Substitutions in a helical minibinder against an Actinomycetota ATP-binding protein

The binder covered a largely helical surface of an ATP-binding protein from Actinomycetota, where leucine, valine and alanine side chains lie among charged ones. The starting design, 63 residues long, laid two helices across it.

Target: MSTEHDSSSGVSHNVPDRVSVSVPPRAEFVAICRLALAGLGGSTGLDQEEVADLKLAVTEACAHMIGTEEGDHPNLQVDFEVAPDRWTIEVRGGPESKDGKIPPRAFEADDLGLVVMRALVDEVTLEGIDNSSAVLRLVKHFRTT

Starting binder: MKKKDKDFYDSESWQEYVKEKYYKALEEFAKKNGLDKEGYDKLFKELIEHILKIILFFGFFPL

This is the structural model for those sequences.
């Protein structure tokens, strides 16, 4: 018996931890997302600066998805998927396409939030889903030592 | 800067951390895009307002 099934049958052995949070799309609730991140960081052994970098990145991501549009937005859905070599954070939200003029959100060429997010994590993407929501995805790679 | 290493989760340390990260990000962006001093100064002014928004509305409330 080698390390048999360390990937083939092992759902629980290498399954990344996943936490999902749904918060109102307002700045004061983003702290809840940071609390969840802090808990995950502690349980996966990230150091304080790594956790702080991810806290800032998720804050910028939420700020972008909240944007300047106020009012009747659905909750933000924030998903943390953590594995030893990679964290993926997805912030999903956006207005319902009730007025028929809302394209998927896109970054402006010199968006300062994007500039800092790219400095804190390895990948930042924003893509539209259907006509009514968007996903901002952050990916950070870690060396497993 | 002696206090940064001891009180990383202190709200004052968090504010200085946020400023440092934004300034470094802007410097790297300016280098990569070849901004001259005038272009850098314009974005820096906008960055200050952005940082204040993040600190005051999104990040100033420690847990």
């Amino acid at each position: 018996m080698s390390t048999e099934h360390d990937s083939s049958s092992g759902v629980s052995h290498n399954v990344p931890d996943r936490v999902s949070v749904s918060v109102p799309p307002r700045a004061e609730f983003v702290a809840i997302c940071r609390l969840a991140l802090a808990g995950l960081g502690g349980s996966t052994g990230l150091d304080q600066e790594e956790v702080a970098d991810l806290k800032l990145a998720v804050t910028e991501a939420c700020a972008h998805m909240i944007g300047t549009e106020e009012g009747d937005h659905p909750n933000l859905q924030v998903d943390f998927e953590v594995a030893p070599d990679r964290w993926t954070i997805e912030v999903r939200g956006g207005p319902e396409s009730k007025d028929g003029k809302i394209p998927p959100r896109a970054f402006e060429a010199d968006d300062l939030g994007l500039v800092v997010m790219r400095a804190l994590v390895d990948e930042v993407t924003l893509e539209g889903i259907d006509n009514s929501s968007a996903v901002l995805r952050l990916v950070k790679h870690f060396r497993t030592t | 800067m002696k206090k940064k290493d001891k009180d990383f989760y202190d709200s004052e340390s968090w504010q200085e951390y946020v400023k440092e990260k934004y300034y470094k990000a802007l410097e790297e962006f300016a280098k990569k895009n070849g901004l001259d001093k005038e272009g850098y100064d314009k974005l820096f002014k906008e960055l200050i307002e952005h940082i204040l928004k993040i600190i005051l509305f999104f990040g100033f409330f420690p847990l």

All structures and binding effects here are computed estimates, awaiting experimental confirmation. Each round made substitutions in the current lead, initially the starting binder, and was judged against it.

1. The predicted effect of Y22F/F29H on binding was negative. In the binder's first helix, Tyr22 had hydrogen-bonded to target Glu60 and touched Leu56 and Val116. Phe22, lacking the hydroxyl, lay against Val116, Ala119 and Leu120 instead, while the more polar His29 lost target Val115. Either change may have contributed, and neither was kept.

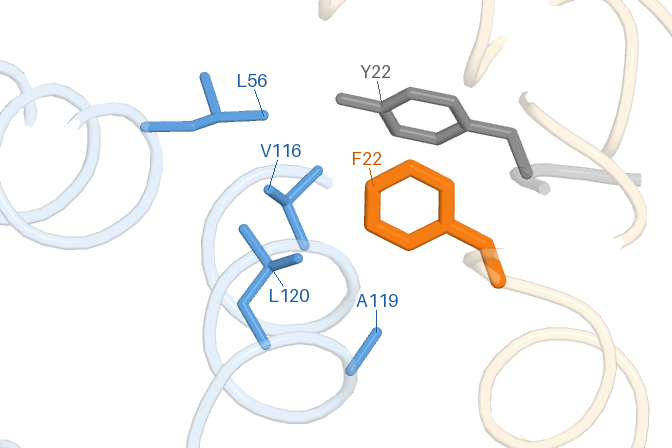
Y22F (old binder overlaid on the new pose) near target Leu56, Val116, Ala119 and Leu120, with old side chains gray, new ones orange and target residues blue. Dashes in these pictures mark polar contacts in a single prediction; only those that persist from model to model count as bonds in the text.

2. For binding to the target, M1P/W14E/Y22S/F58Y was predicted to be beneficial. Glu14 traded tryptophan's contacts with target Ala52 and Leu56 for a salt bridge to Lys55. In the second helix, Tyr58 hydrogen-bonded to the backbone of target Lys55 and Leu56, while binder Phe57 gained target Val30 and Ile66. Pro1 made no steady contact and Ser22 only grazed target Val116, so Tyr22's hydrogen bond appeared dispensable. All four substitutions entered the current lead, their separate contributions unknown.

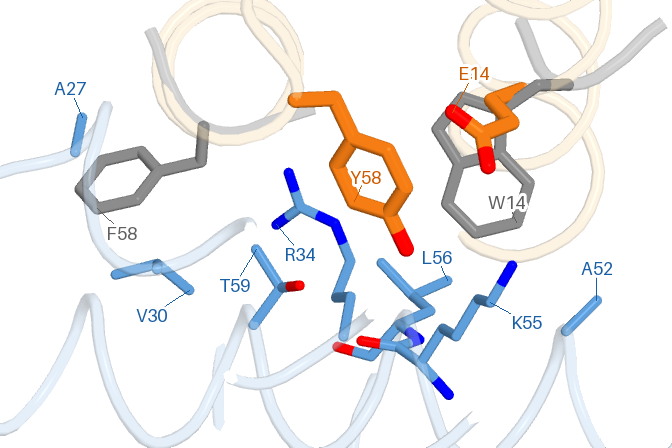
F58Y and W14E with target Ala27, Val30, Arg34, Ala52, Lys55, Leu56 and Thr59.

3. Note on L43R/F57Q: predicted binding fell sharply. Binder Phe57 had covered target Ala27, Val30, Thr59, Ala63 and Ile66, whereas Gln57 only brushed Ala27, and the pose shifted. Arg43 exchanged leucine's packing for a hydrogen bond to the backbone of target Asp110. A polar amide probably suited the mostly apolar patch poorly. Both were discarded.

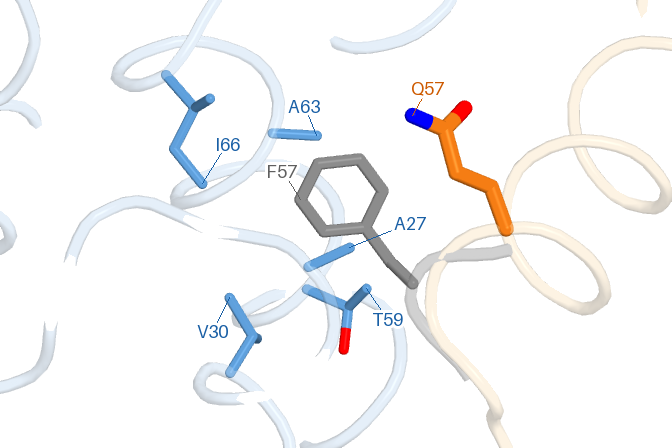
F57Q with target Ala27, Val30, Thr59, Ala63 and Ile66.

4. The modelled effect of K6D/Y17F on binding was positive. Binder Tyr17 had hydrogen-bonded to target Asp53. In a shifted pose, Phe17 rested on Leu56, and binder Lys24 gained a salt bridge to Asp53 and contact with Leu120. These gains perhaps outweighed binder Glu20's approach to the like-charged target Glu49. Loop position 6 made no steady contact before or after. Both substitutions joined the current lead.

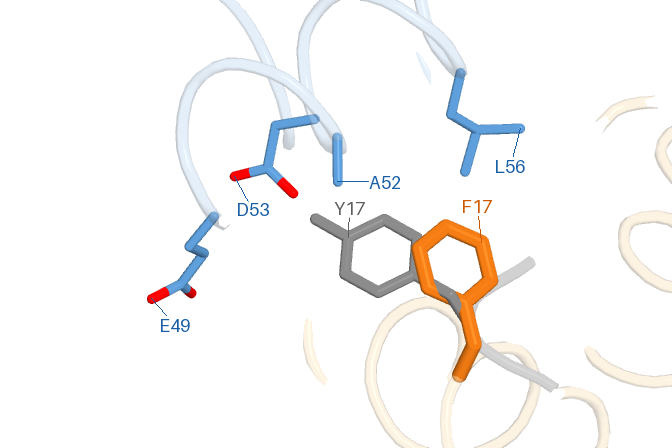
Y17F with target Glu49, Ala52, Asp53 and Leu56.

5. For binding, K21R/F29Y/E46Y/L47I was predicted to be strongly detrimental. Arg21 kept lysine's salt bridge to target Asp53 but left Leu56, and Tyr46 barely reached target Leu112. Tyr29 and Ile47 both retained target Val115. The pose moved and binder Lys24 lost Asp53 and Leu120, so the cost may have been spread across the interface. The set was dropped.

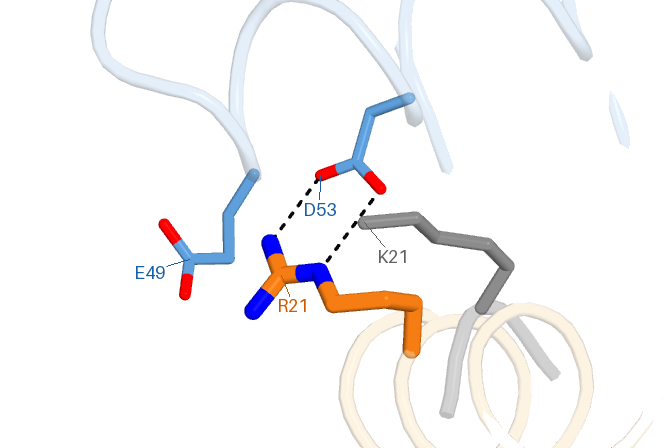
K21R (old binder overlaid on the new pose) with target Glu49 and Asp53.

6. Note on L43K/I54H/P62S/L63I: predicted binding stayed about level. His54 kept isoleucine's contact with target Glu60 and added a hydrogen bond, and terminal Ile63 reached target Ala31 and Leu35. Lys43 remained peripheral and Ser62 made no steady contact. The added contacts brought no evident advantage, and the current lead stood.

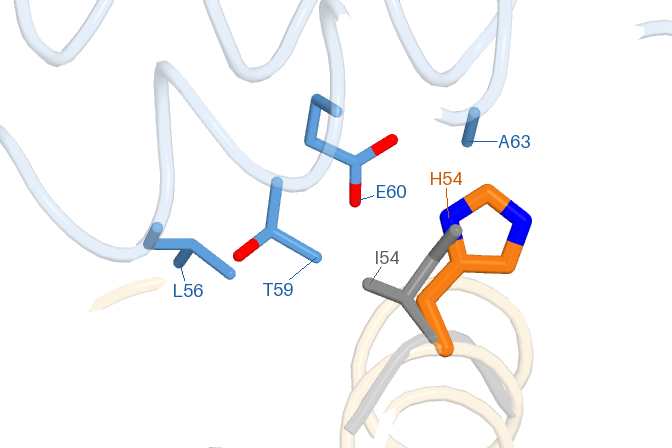
I54H with target Leu56, Thr59, Glu60 and Ala63.

7. The computed effect of F8P/F17H on binding was strongly negative. Loop residue Pro8 merely grazed target Gln48. His17 left target Leu56 for Glu49 and a hydrogen bond to Asp53. As the pose shifted, binder Lys21 lost Leu56 and Lys24 its bridge to Asp53, suggesting that the polar ring disturbed its neighbours. Neither substitution was retained.

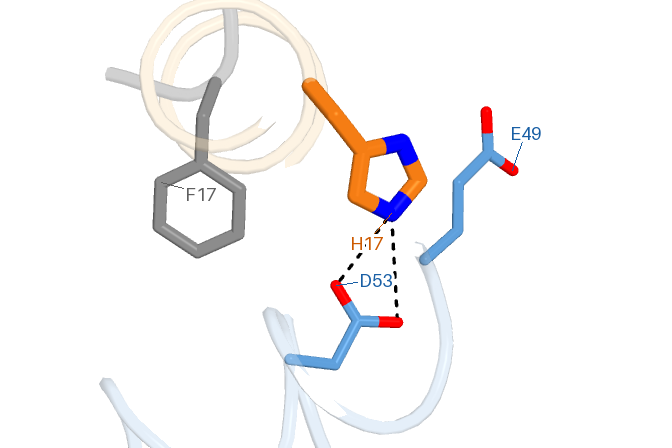
F17H (old binder overlaid on the new pose) with target Glu49 and Asp53.

8. For binding to the target, F17H/V18I was expected to be detrimental. Although Ile18 gained target Leu56, His17 again abandoned it and hydrogen-bonded to Asp53, and binder Lys24 again lost that acid. Like tyrosine earlier, histidine may have competed with Lys24 for Asp53, which phenylalanine cannot do. The current lead was unchanged.

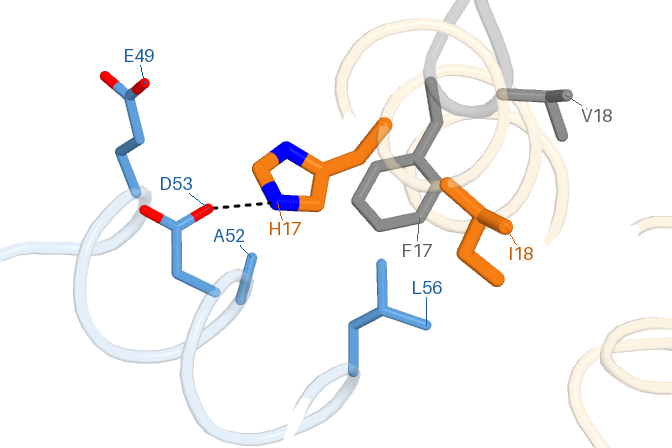
F17H and V18I with target Glu49, Ala52, Asp53 and Leu56.

9. Note on K24N/L43V/I54R/F60Q: modelled binding dropped steeply. Neutral Asn24 lost lysine's bridges to target Glu49 and Asp53 and its contact with Leu120, and Val43 made no steady contact. In the terminal loop, Gln60 hydrogen-bonded to the target backbone but lost phenylalanine's packing on Arg34. These losses apparently outweighed a new salt bridge from Arg54 to target Glu60. None was kept.

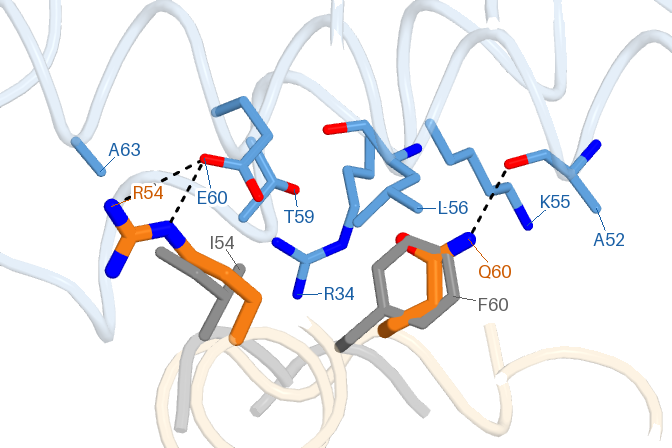
F60Q and I54R with target Arg34, Ala52, Lys55, Leu56, Thr59, Glu60 and Ala63.

10. The predicted effect of F29K/L43F/I51M/F60G on binding was strongly negative. Lys29 paired with target Asp110, Phe43 lay on Leu112 and Val115, and Met51 added Leu56. However, Gly60 gave up phenylalanine's cover of target Arg34, Lys55 and Leu56, and binder Gly59 lost its backbone hydrogen bond to Arg34. As in round 9, the missing ring was a plausible cause, and the set was rejected.

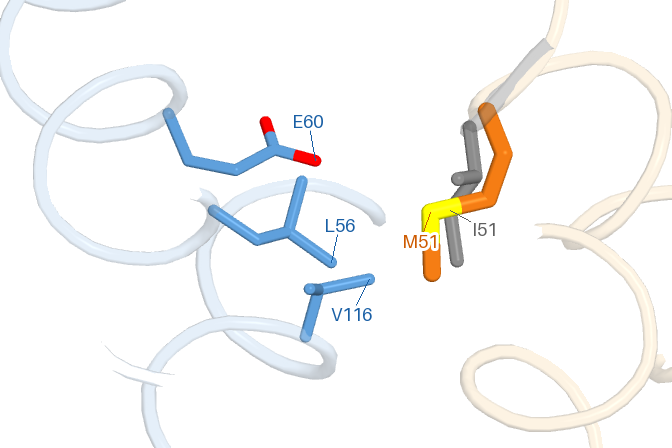
I51M with target Leu56, Glu60 and Val116.

11. For binding, A25I/H50S/G59E/F60E was computed to be severely detrimental. The binder could not be placed reliably, leaving no new contacts to interpret. Previously, binder Ala25 had sat against target Val115 and Val116, His50 had hydrogen-bonded to Glu60, and Gly59 and Phe60 had engaged Arg34. With so many anchors altered, no single cause emerged, and the current lead remained.

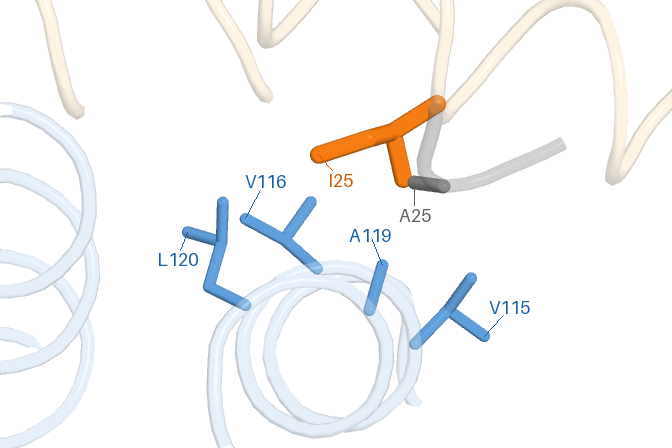
A25I with target Val115, Val116, Ala119 and Leu120.

12. Note on F17V/K21A/A25I/E28D: predicted binding went down. The shorter Val17 and Ala21 made no steady contacts, giving up target Leu56 and Lys21's bridge to Asp53, which probably explained the decline. Ile25 still met target Val115 and Val116 and, like Asp28, touched Ala119. Isoleucine could therefore fit at position 25, but nothing was carried forward.

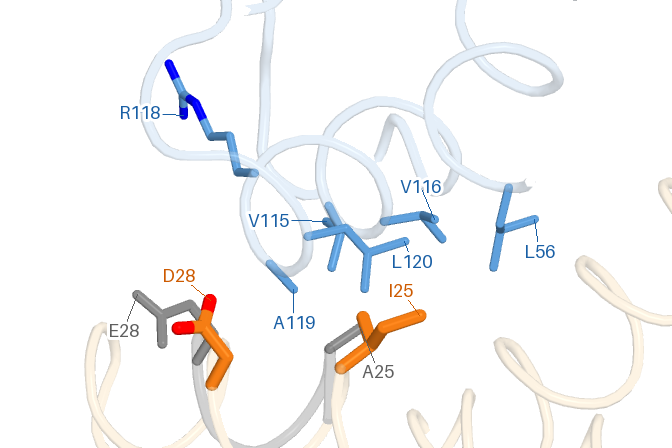
A25I and E28D with target Leu56, Val115, Val116, Arg118, Ala119 and Leu120.

13. The expected effect of E28D/Y58R on binding was strongly negative. In the current lead, Tyr58 covered target Ala27, Val30, Thr59 and Ala63. Arg58 kept only Thr59 of these and lay against target Arg34, a like charge, probably a poor exchange for an aromatic ring. The pose shifted, Asp28 lost target Ala119, and binder Lys24 lost Asp53 and Leu120. Both substitutions were discarded.

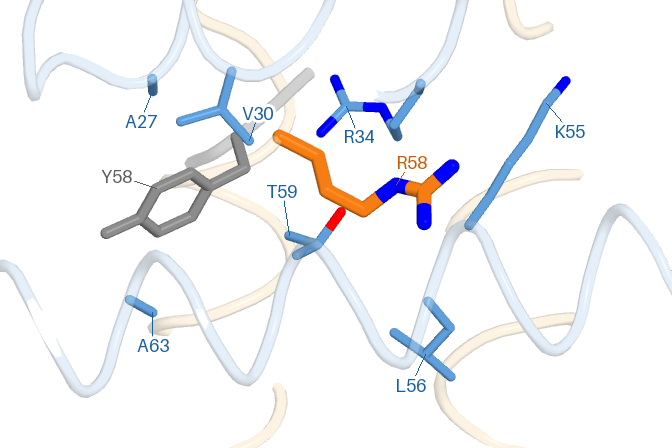
Y58R with target Ala27, Val30, Arg34, Lys55, Leu56, Thr59 and Ala63.

14. For binding to the target, K21M/L47V was predicted to be detrimental. Met21 touched target Leu56 and Leu120 but, being uncharged, could not bridge to Asp53. The smaller Val47 lost target Val115 and only skimmed Leu112 and Val116. Either loss could have been responsible, and the current lead stood.

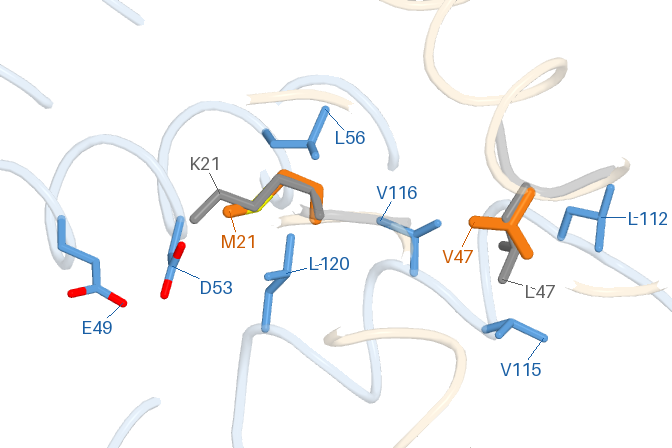
K21M and L47V with target Glu49, Asp53, Leu56, Leu112, Val115, Val116 and Leu120.

15. Note on A25W/G59Q: computed binding fell greatly. No dependable pose was obtained. Tryptophan may have been too bulky beside target Val115 and Val116, or the loop may have needed glycine's flexibility to present its backbone to target Arg34. Neither substitution was adopted.

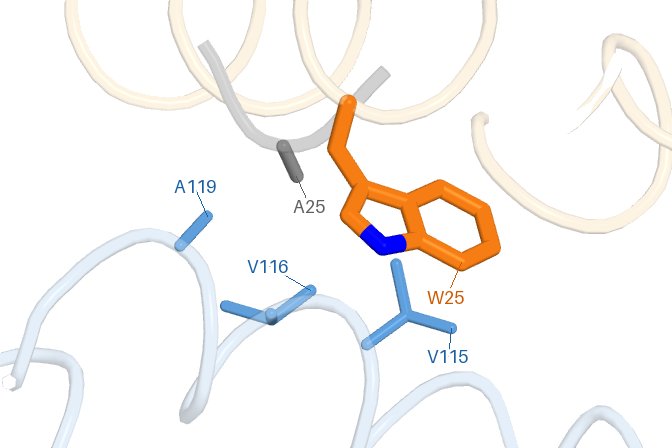
A25W with target Val115, Val116 and Ala119.

16. The predicted effect of A25R/L43S/I54H/G59E on binding was strongly negative. The binder's placement was again uncertain. His54 and a polar residue at position 43 had been tolerated in round 6, pointing toward Arg25, a charge beside the target's valines, or the loss of Gly59. Every variant without a reliable pose had altered both positions, so their effects remained entangled. The set was dropped.

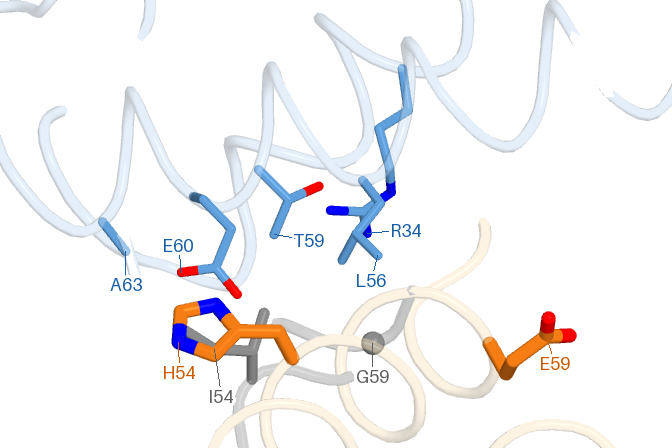
I54H and G59E with target Arg34, Leu56, Thr59, Glu60 and Ala63.

The best design overall came from round 4 and carried M1P/K6D/W14E/Y17F/Y22S/F58Y. It was predicted to bind far better than the starting binder, with a confidently modelled interface.

Final binder: PKKKDDDFYDSESEQEFVKEKSYKALEEFAKKNGLDKEGYDKLFKELIEHILKIILFYGFFPL

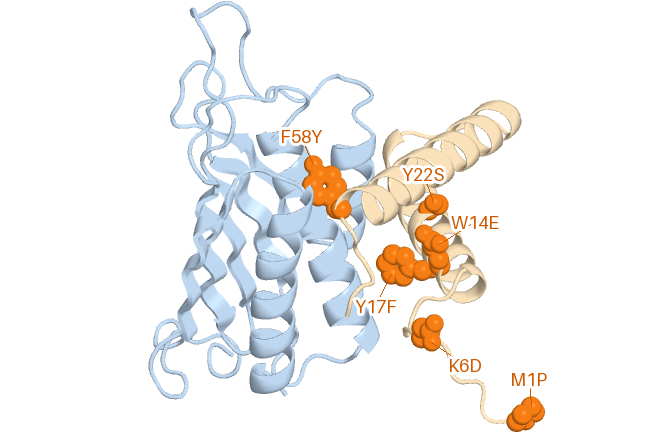
The final complex, with the target pale blue, the binder pale orange and side chains differing from the start as orange spheres.

Although substitutions were never tested singly, the predictions favored aromatic binder residues on the target's apolar patches: Phe17 on Leu56, Phe57 and Tyr58 around Ala27 and Val30, and Phe60 across Arg34, Lys55 and Leu56. They favored lysines at binder positions 21 and 24, facing target Asp53 and Glu49, and apolar Ala25, Phe29, Leu47 and Ile51 against target Val115 and Val116. Binder His50 supplied a hydrogen bond to target Glu60, and Gly59 a backbone hydrogen bond to Arg34.

The predictions disfavored replacing the rings at binder positions 17, 57, 58 and 60 with small or non-aromatic polar side chains, histidine at 17, removing either lysine's charge, and enlarging Ala25 and Gly59 together. New hydrogen bonds or salt bridges were generally not predicted to make up for lost packing.